The target is a bacterial PIN domain-containing protein.

Target sequence: MKYLLDTQCWLWMCATPERLSRRVRSLLRSDEHDFYLSVASAWEIAIKYQLGRLSLPAAPREYVPSRIQQTAVLPLGITLSHVLRVGELPLHHRDPFDRLLVAQAFEEDMTLVSADRPLSAYNVRLIRA

Starting minibinder sequence: MSRFTREALEAAAREMRNGDDPPPPPSEELLALVDRLERIGPGDPDFHRVLRRFKAAFVRQYGVEEWFRFVAPQ

Computed backbone of the complex, before any changes:
Amino acid sequence: MKYLLDTQCWLWMCATPERLSRRVRSLLRSDEHDFYLSVASAWEIAIKYQLGRLSLPAAPREYVPSRIQQTAVLPLGITLSHVLRVGELPLHHRDPFDRLLVAQAFEEDMTLVSADRPLSAYNVRLIRA
Amino acid sequence: MSRFTREALEAAAREMRNGDDPPPPPSEELLALVDRLERIGPGDPDFHRVLRRFKAAFVRQYGVEEWFRFVAPQ
């Protein structure tokens, strides 16, 4: 199964994994699942760090690639089809990063793993982080 | 420097939470998988597949908290 992590879920994996749900922890016991991190999440992290809204032990240029490898997640690039799919989504949620993750989950046939409660309105496959 | 080495795995097992019972040493499965990760390296097309298997085996033996501690020391 393919799972797409939202930004907060992945930050928890990196620093405070005790916040992850029992369901997410159960998925980690199996070798049948791939976990992805979108480059949109890397971009969101870079923005929040620059604005002083996110504290990291190192700058994102060092932190993000190192943690991608160490958490055994696959980076997911953004394609034109992902971006264009965003404009076809209903207007349930205003966060552009979350809307792009939903679009990517649809286009790539992934289950979204999210701490964000409003995403359930999109009919995307969703599990709570 | 790769964290996925036999030496790092054995050191982590020795450093895992004490109590009166030390944790078991890494299983033969874990040792074989980490040796394979070290040998093939992160540029190999099989690296992620082997890493996924190593993660699953590690979590089964030591639990998810120890996995995250192994891959994300602060």
């Amino acid at each position: 199964m393919k799972y797409l992590l939202d930004t907060q879920c992945w930050l928890w994996m990196c620093a405070t994994p005790e916040r992850l749900s029992r369901r997410v922890r159960s998925l980690l016991r199996s070798d049948e699942h791939d976990f992805y991190l979108s480059v949109a999440s890397a971009w969101e992290i870079a923005i929040k760090y620059q604005l002083g809204r996110l504290s990291l032990p190192a700058a994102p240029r060092e932190y993000v690639p190192s943690r991608i490898q160490q958490t055994a997640v696959l980076p997911l690039g953004i394609t034109l089809s992902h971006v264009l799919r965003v404009g076809e989504l209903p207007l349930h949620h205003r966060d552009p990063f979350d809307r792009l993750l939903v679009a990517q989950a649809f286009e790539e046939d992934m289950t979204l793993v999210s701490a964000d409660r409003p995403l359930s309105a999109y009919n995307v496959r969703l599990i709570r982080a | 420097m790769s964290r996925f080495t036999r030496e790092a795995l054995e050191a982590a097992a020795r450093e895992m939470r004490n109590g009166d019972d030390p944790p078991p040493p890494p299983s033969e499965e874990l040792l074989a998988l980490v040796d394979r990760l070290e040998r093939i390296g992160p540029g190999d097309p099989d690296f992620h597949r082997v890493l996924r298997r190593f993660k699953a085996a590690f979590v089964r033996q030591y639990g998810v908290e120890e996995w995250f501690r192994f891959v994300a020391p602060q």

All structures and binding effects described here are computed predictions, not experimental measurements.

## Trial 1: Position 64

What happens when the binder's valine 64, in helix 4, is changed to glutamate?

The variant ranks far lower than the starting design, which remains the template, the best design so far on which each trial builds. Val64 rests against the target's Arg25 and Leu28, whereas the glutamate variant has no reliably predicted placement on the target. Although Arg25 offers an opposite charge, burying a carboxylate beside Leu28 is probably too costly.

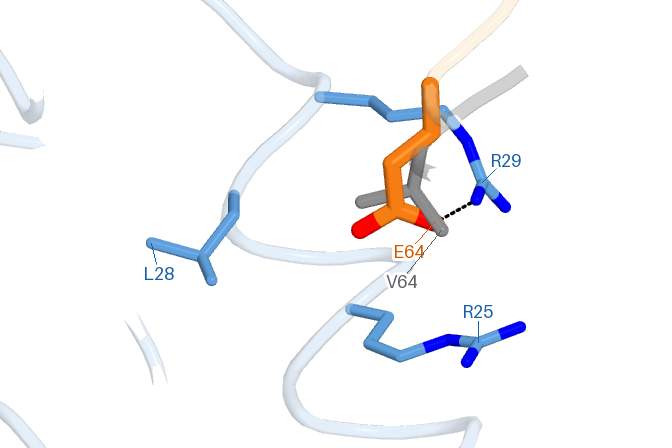
Valine 64 to glutamate near the target's Arg25, Leu28 and Arg29, with the old side chain in gray, the new one in orange and target residues in blue. The close-ups each come from a single predicted structure, whose polar contacts are dashed; only those that persist from model to model count as bonds in the text.

## Trial 2: Position 3

How does the binder respond to changing arginine 3 to threonine in a loop near its N-terminus?

Predicted binding is essentially unchanged, and the template keeps arginine. Arg3 has no lasting contact with the target, while Thr3 hydrogen bonds to target Gln70, and binder Phe47 now meets target Gln69. Extra contacts in a model do not necessarily make a better design.

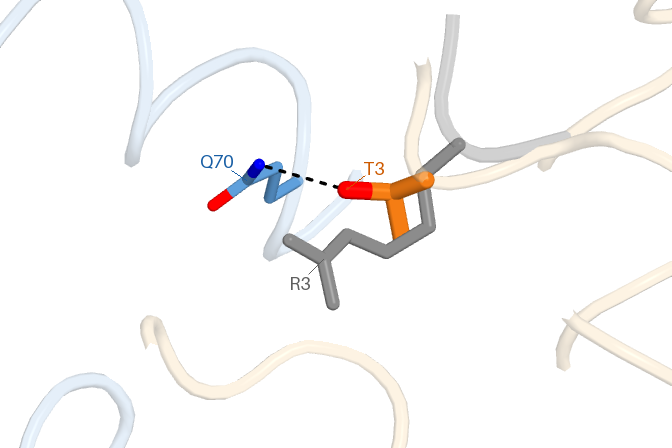
Arginine 3 to threonine, shown with the target's Gln70.

## Trial 3: Position 51

What follows from changing leucine 51 to glycine in the binder's helix 3?

This design underperforms in silico and is set aside. Leu51 lies against the target's Ala72, but with glycine the binding arrangement becomes uncertain. Glycine removes the nonpolar side chain and also tends to destabilize helices, and either effect could account for the drop.

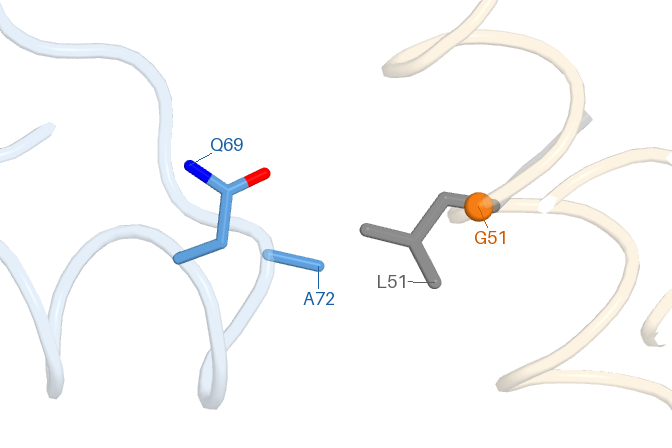
Leucine 51 to glycine beside the target's Gln69 and Ala72.

## Trial 4: Position 48

Where does the binder rank after a change of histidine 48 to leucine, also in helix 3?

It ranks lower, so histidine stays. In the template, His48 hydrogen bonds to the target's Asp34 and leans on its Val73 and Leu74. The leucine variant cannot be placed with confidence. Leucine might suit the nonpolar neighbors, so the result suggests that histidine's polarity or flat ring matters here.

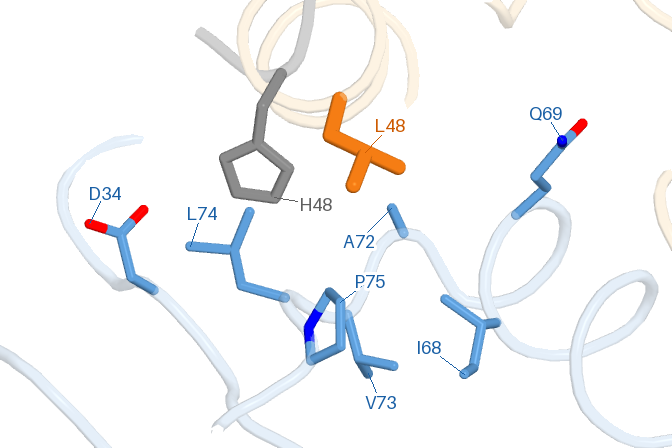
Histidine 48 to leucine among target residues including Asp34, Ala72, Val73 and Leu74.

## Trial 5: Position 71

What is the effect of changing valine 71 to alanine in the binder's helix 4?

Predicted binding is improved, and Ala71 enters the template. Both side chains touch the target's Gln70, so the differences lie elsewhere. Binder Phe68 gains a hydrogen bond from its backbone to target Gln70 and picks up target Thr71 while leaving target Leu20. Binder Lys55 also loses its packing against target Leu28. The smaller, helix-friendly alanine may let helix 4 settle more comfortably on this surface.

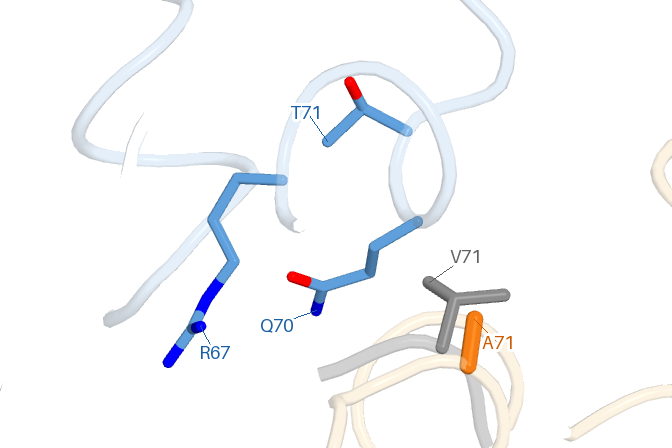
Valine 71 to alanine, with the target's Arg67, Gln70 and Thr71.

## Trial 6: Position 69

Does changing arginine 69 to histidine in helix 4 alter the binder's standing?

The variant ranks about level with the template and is not kept. Neither residue makes a persistent contact with the target, which probably explains why a shorter, mostly uncharged side chain makes so little difference.

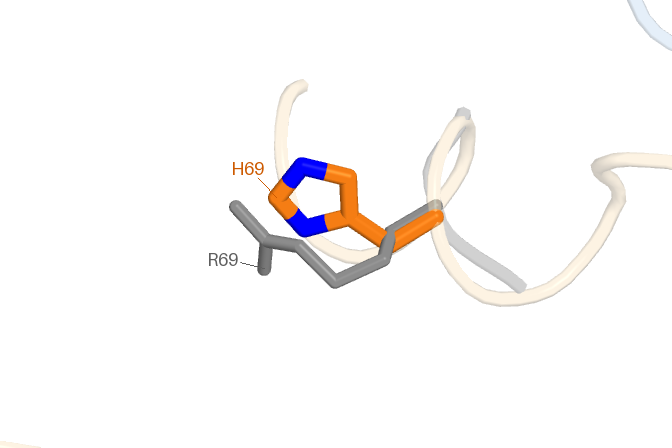
Arginine 69 to histidine, with no target residue near enough to be drawn.

## Trial 7: Position 60

How does the design fare when the binder's arginine 60, in helix 3, is changed to methionine?

Predicted binding is sharply reduced, and the template retains arginine. Arg60 lies along the target's Arg29 and hydrogen bonds to its backbone. With methionine, no dependable model of the complex emerges. Methionine is long and flexible, but its side chain cannot donate a hydrogen bond, which points to that backbone bond as a likely anchor.

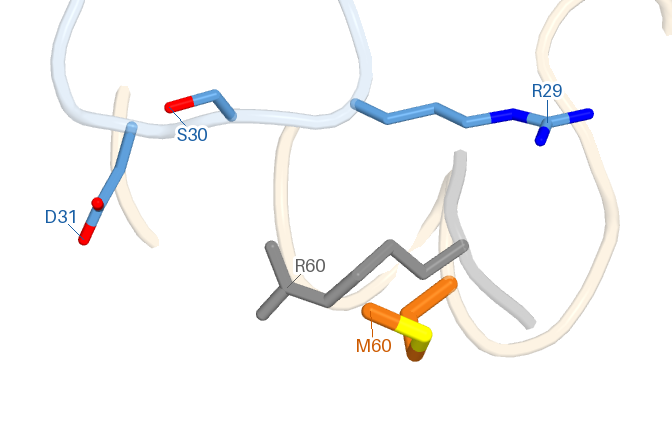
Arginine 60 to methionine near the target's Arg29, Ser30 and Asp31.

## Trial 8: Position 55

What comes of changing lysine 55 to arginine in the binder's helix 3?

The replacement outperforms the template in silico and is carried forward with Ala71. Lys55 only grazes the target's Leu28, Ser30, Phe35 and Ala72. Arg55 presses against Leu28 and Phe35 and hydrogen bonds to the backbones of Leu28 and Ser30. Elsewhere, binder His48 gains contact with target Ala72, while binder Phe68 loses its backbone bond to target Gln70.

Because the charge is the same, the gain plausibly comes from arginine's longer reach and its flat guanidinium group, which can donate hydrogen bonds in several directions.

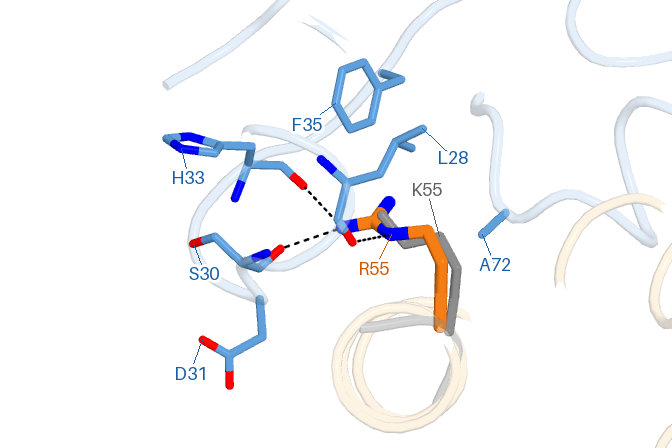
Lysine 55 to arginine among target residues including Leu28, Ser30, Phe35 and Ala72.

## Trial 9: Position 60

What does changing arginine 60 to histidine in helix 3 do to the binder?

The design ranks far lower and is dropped. Arg60 reaches the target's Arg29 and bonds to its backbone, but His60 holds no consistent contact. Binder Arg55 also loses its bond to the backbone of target Leu28, and binder Val59 comes away from that same residue. A new backbone hydrogen bond from binder Pro73 to target Arg67 does not compensate. Together with the methionine result, this suggests that the position needs both length and a hydrogen bond donor.

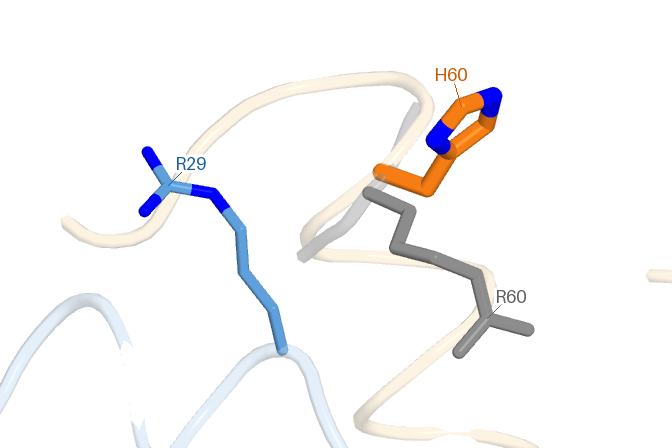
Arginine 60 to histidine beside the target's Arg29.

## Trial 10: Position 56

How does a change of alanine 56 to asparagine in the binder's helix 3 turn out?

It underperforms in silico by a wide margin, leaving the template as it is. Ala56 fits against the target's Ser30 and Asp31, and the asparagine variant has no trustworthy predicted position. Polar neighbors might seem to invite an amide, but there may be room for little more than a methyl group.

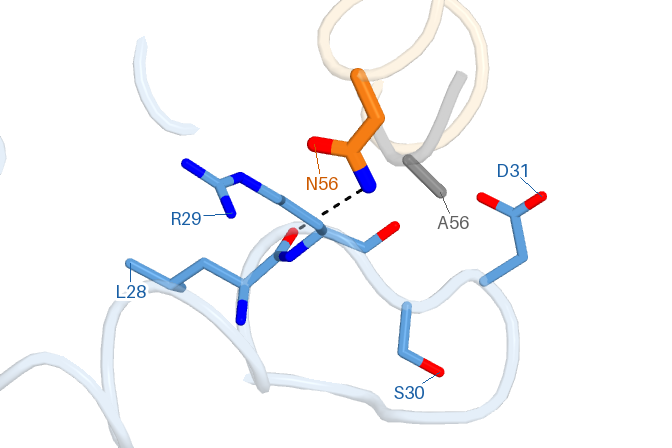
Alanine 56 to asparagine, with the target's Leu28, Arg29, Ser30 and Asp31.

## Trial 11: Position 67

What results when tryptophan 67 is changed to phenylalanine in the binder's helix 4?

The variant ranks higher, so Phe67 joins Arg55 and Ala71 in the template. Trp67 only brushes the target's Gln70 and Ala72, and Phe67 just skims Gln70, so direct contacts do not explain the gain. Elsewhere, binder Arg55 trades its hydrogen bonds to the target backbone at Leu28 and Ser30 for bonding at Ala72, and binder Glu65 meets target Pro17. A smaller aromatic ring may allow helices 3 and 4 to seat differently.

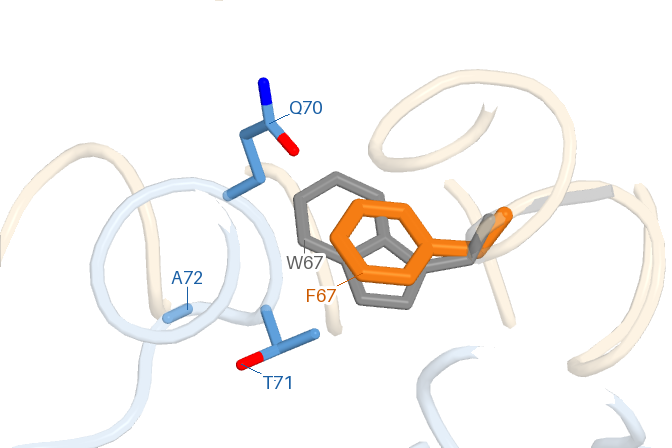
Tryptophan 67 to phenylalanine near the target's Gln70, Thr71 and Ala72.

## Trial 12: Position 69

With Arg55 and Phe67 now in the binder, how does changing arginine 69 to histidine compare?

Predicted binding is again about the same, and Arg69 stays. This time His69 touches the target's Pro17, where arginine has no stable contact. The added packing from helix 4 appears too peripheral to matter.

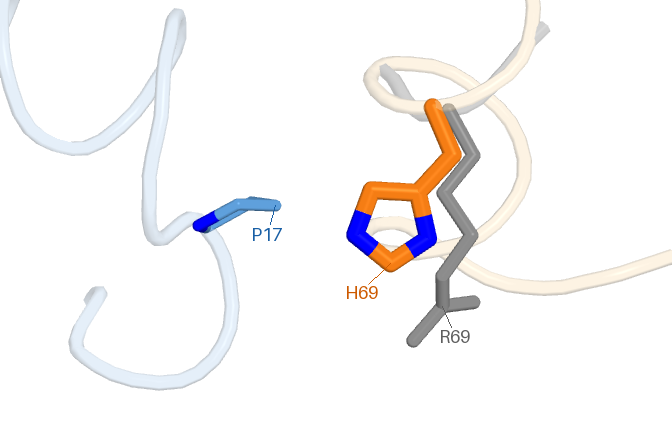
Arginine 69 to histidine, shown with the target's Pro17.

## Trial 13: Position 22

What happens when proline 22 is changed to glycine in a binder loop?

The two designs perform alike in silico, and the template keeps proline. Neither residue engages the target steadily, although binder Pro42 gains a contact with target Gln69 in the variant. Swapping a rigid residue for a flexible one seems to be tolerated at this distance from the interface.

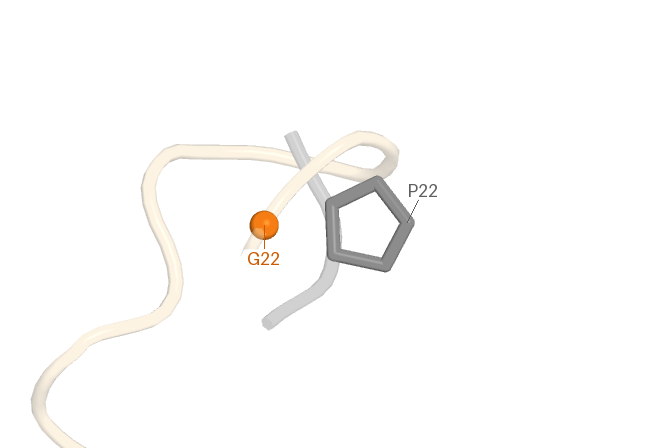
Proline 22 to glycine, with no target residue within drawing distance.

## Trial 14: Position 72

How does the binder rank after changing alanine 72 to glutamate in helix 4?

Its rank hardly moves, and the replacement is not adopted. Ala72 makes only glancing contact with the target's Cys14, Arg67 and Gln70, while Glu72 rests on Arg67. That target arginine also gains a hydrogen bond to the backbone of binder Ala71 and contact with binder Pro73. Binder Arg55 shifts a backbone bond from target Ala72 to Ser30. Despite the opposite charges, no salt bridge to Arg67 appears, which may be part of why nothing is gained.

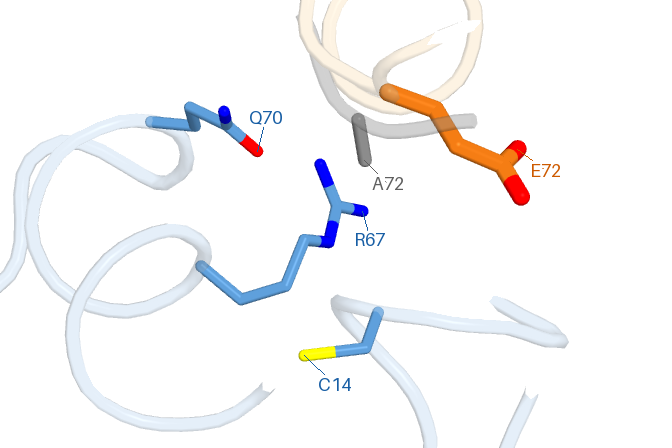
Alanine 72 to glutamate beside the target's Cys14, Arg67 and Gln70.

## Trial 15: Position 51

What is the outcome of changing leucine 51 to methionine in the binder's helix 3?

Predicted binding is effectively unchanged, so leucine remains. Met51 preserves the contact with the target's Ala72 and extends to its Gln70. Target Arg67 also bonds to the backbone of binder Ala71 and meets binder Pro73. Set beside the glycine result, this suggests that a sizable nonpolar side chain matters more than its exact shape.

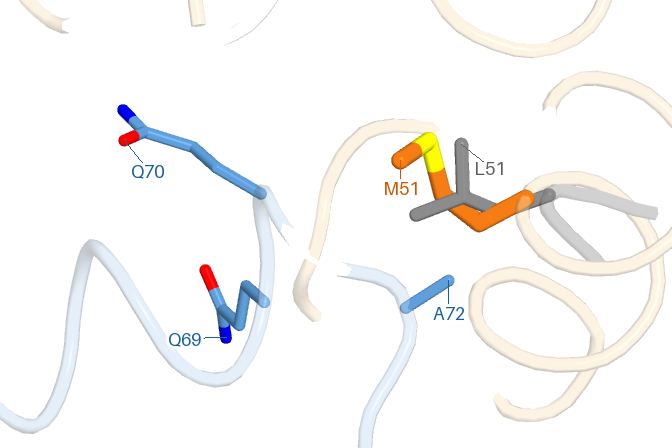
Leucine 51 to methionine, with the target's Gln69, Gln70 and Ala72.

## Trial 16: Position 73

How does changing proline 73 to leucine in the binder's C-terminal loop affect the design?

It ranks roughly even with the template, which keeps proline. Pro73 is only lightly in touch with the target's Arg67, and Leu73 finds no regular partner. A larger hydrophobic side chain presumably offers little without a surface to bury it against.

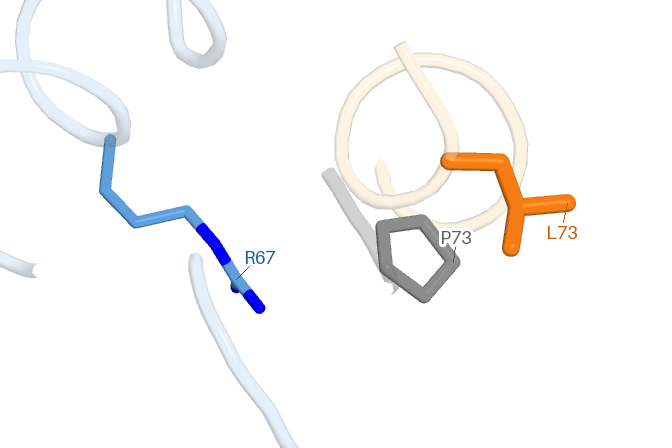
Proline 73 to leucine near the target's Arg67.

## Trial 17: Position 65

What follows from changing glutamate 65 to lysine in the binder's helix 4?

The variant about matches the template in silico and is not carried forward. Glu65 sits against the target's Pro17 and Glu18 and forms a salt bridge with its Arg25, whereas Lys65 merely grazes Pro17 and Glu18. The salt bridge therefore seems dispensable, perhaps because either charge finds both an attracting and a repelling neighbor here.

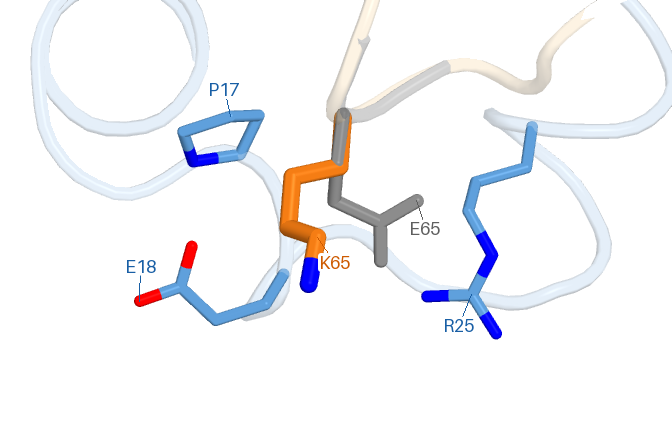
Glutamate 65 to lysine beside the target's Pro17, Glu18 and Arg25.

## The resulting design

The best design comes from trial 11 and combines valine 71 to alanine, lysine 55 to arginine and tryptophan 67 to phenylalanine. It ranks far higher than the start, and its interface is predicted with confidence.

Final sequence: MSRFTREALEAAAREMRNGDDPPPPPSEELLALVDRLERIGPGDPDFHRVLRRFRAAFVRQYGVEEFFRFAAPQ

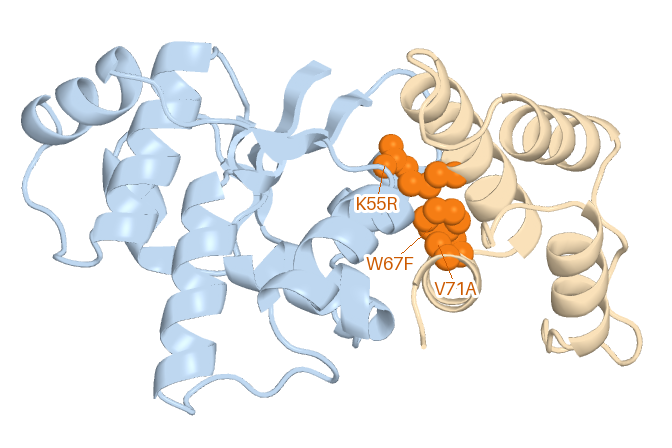
The whole final complex, with the target in pale blue, the binder in pale orange and the side chains that differ from the start as orange spheres.

## What this target wants from a binder

The predictions favor an interface carried by binder helices 3 and 4. On helix 3, arginines bond to the target's backbone: Arg52 at Asp31, Arg55 at Thr71 and Ala72, and Arg60 at Arg29. Arg52 also forms a salt bridge with target Asp34. Nonpolar packing centers on target Leu28, which binder Val59, Val64 and Phe68 all touch, with Phe68 extending to target Met13, Pro17 and Thr71. Positions 52, 59 and 68 are never varied, so their roles rest on modelled contacts alone.

Among the binder positions tried, the predictions favor arginine at 55 and 60, histidine at 48, a substantial nonpolar residue such as leucine or methionine at 51, and valine at 64. They prefer the smaller option at 56 and 71, both alanine, and at 67, phenylalanine. The replacements tried at 3, 22, 65, 69, 72 and 73 make little difference, even when they add contacts. The predictions argue against leucine at 48 and glycine at 51, and most strongly against glutamate at 64, asparagine at 56, and methionine or histidine in place of Arg60.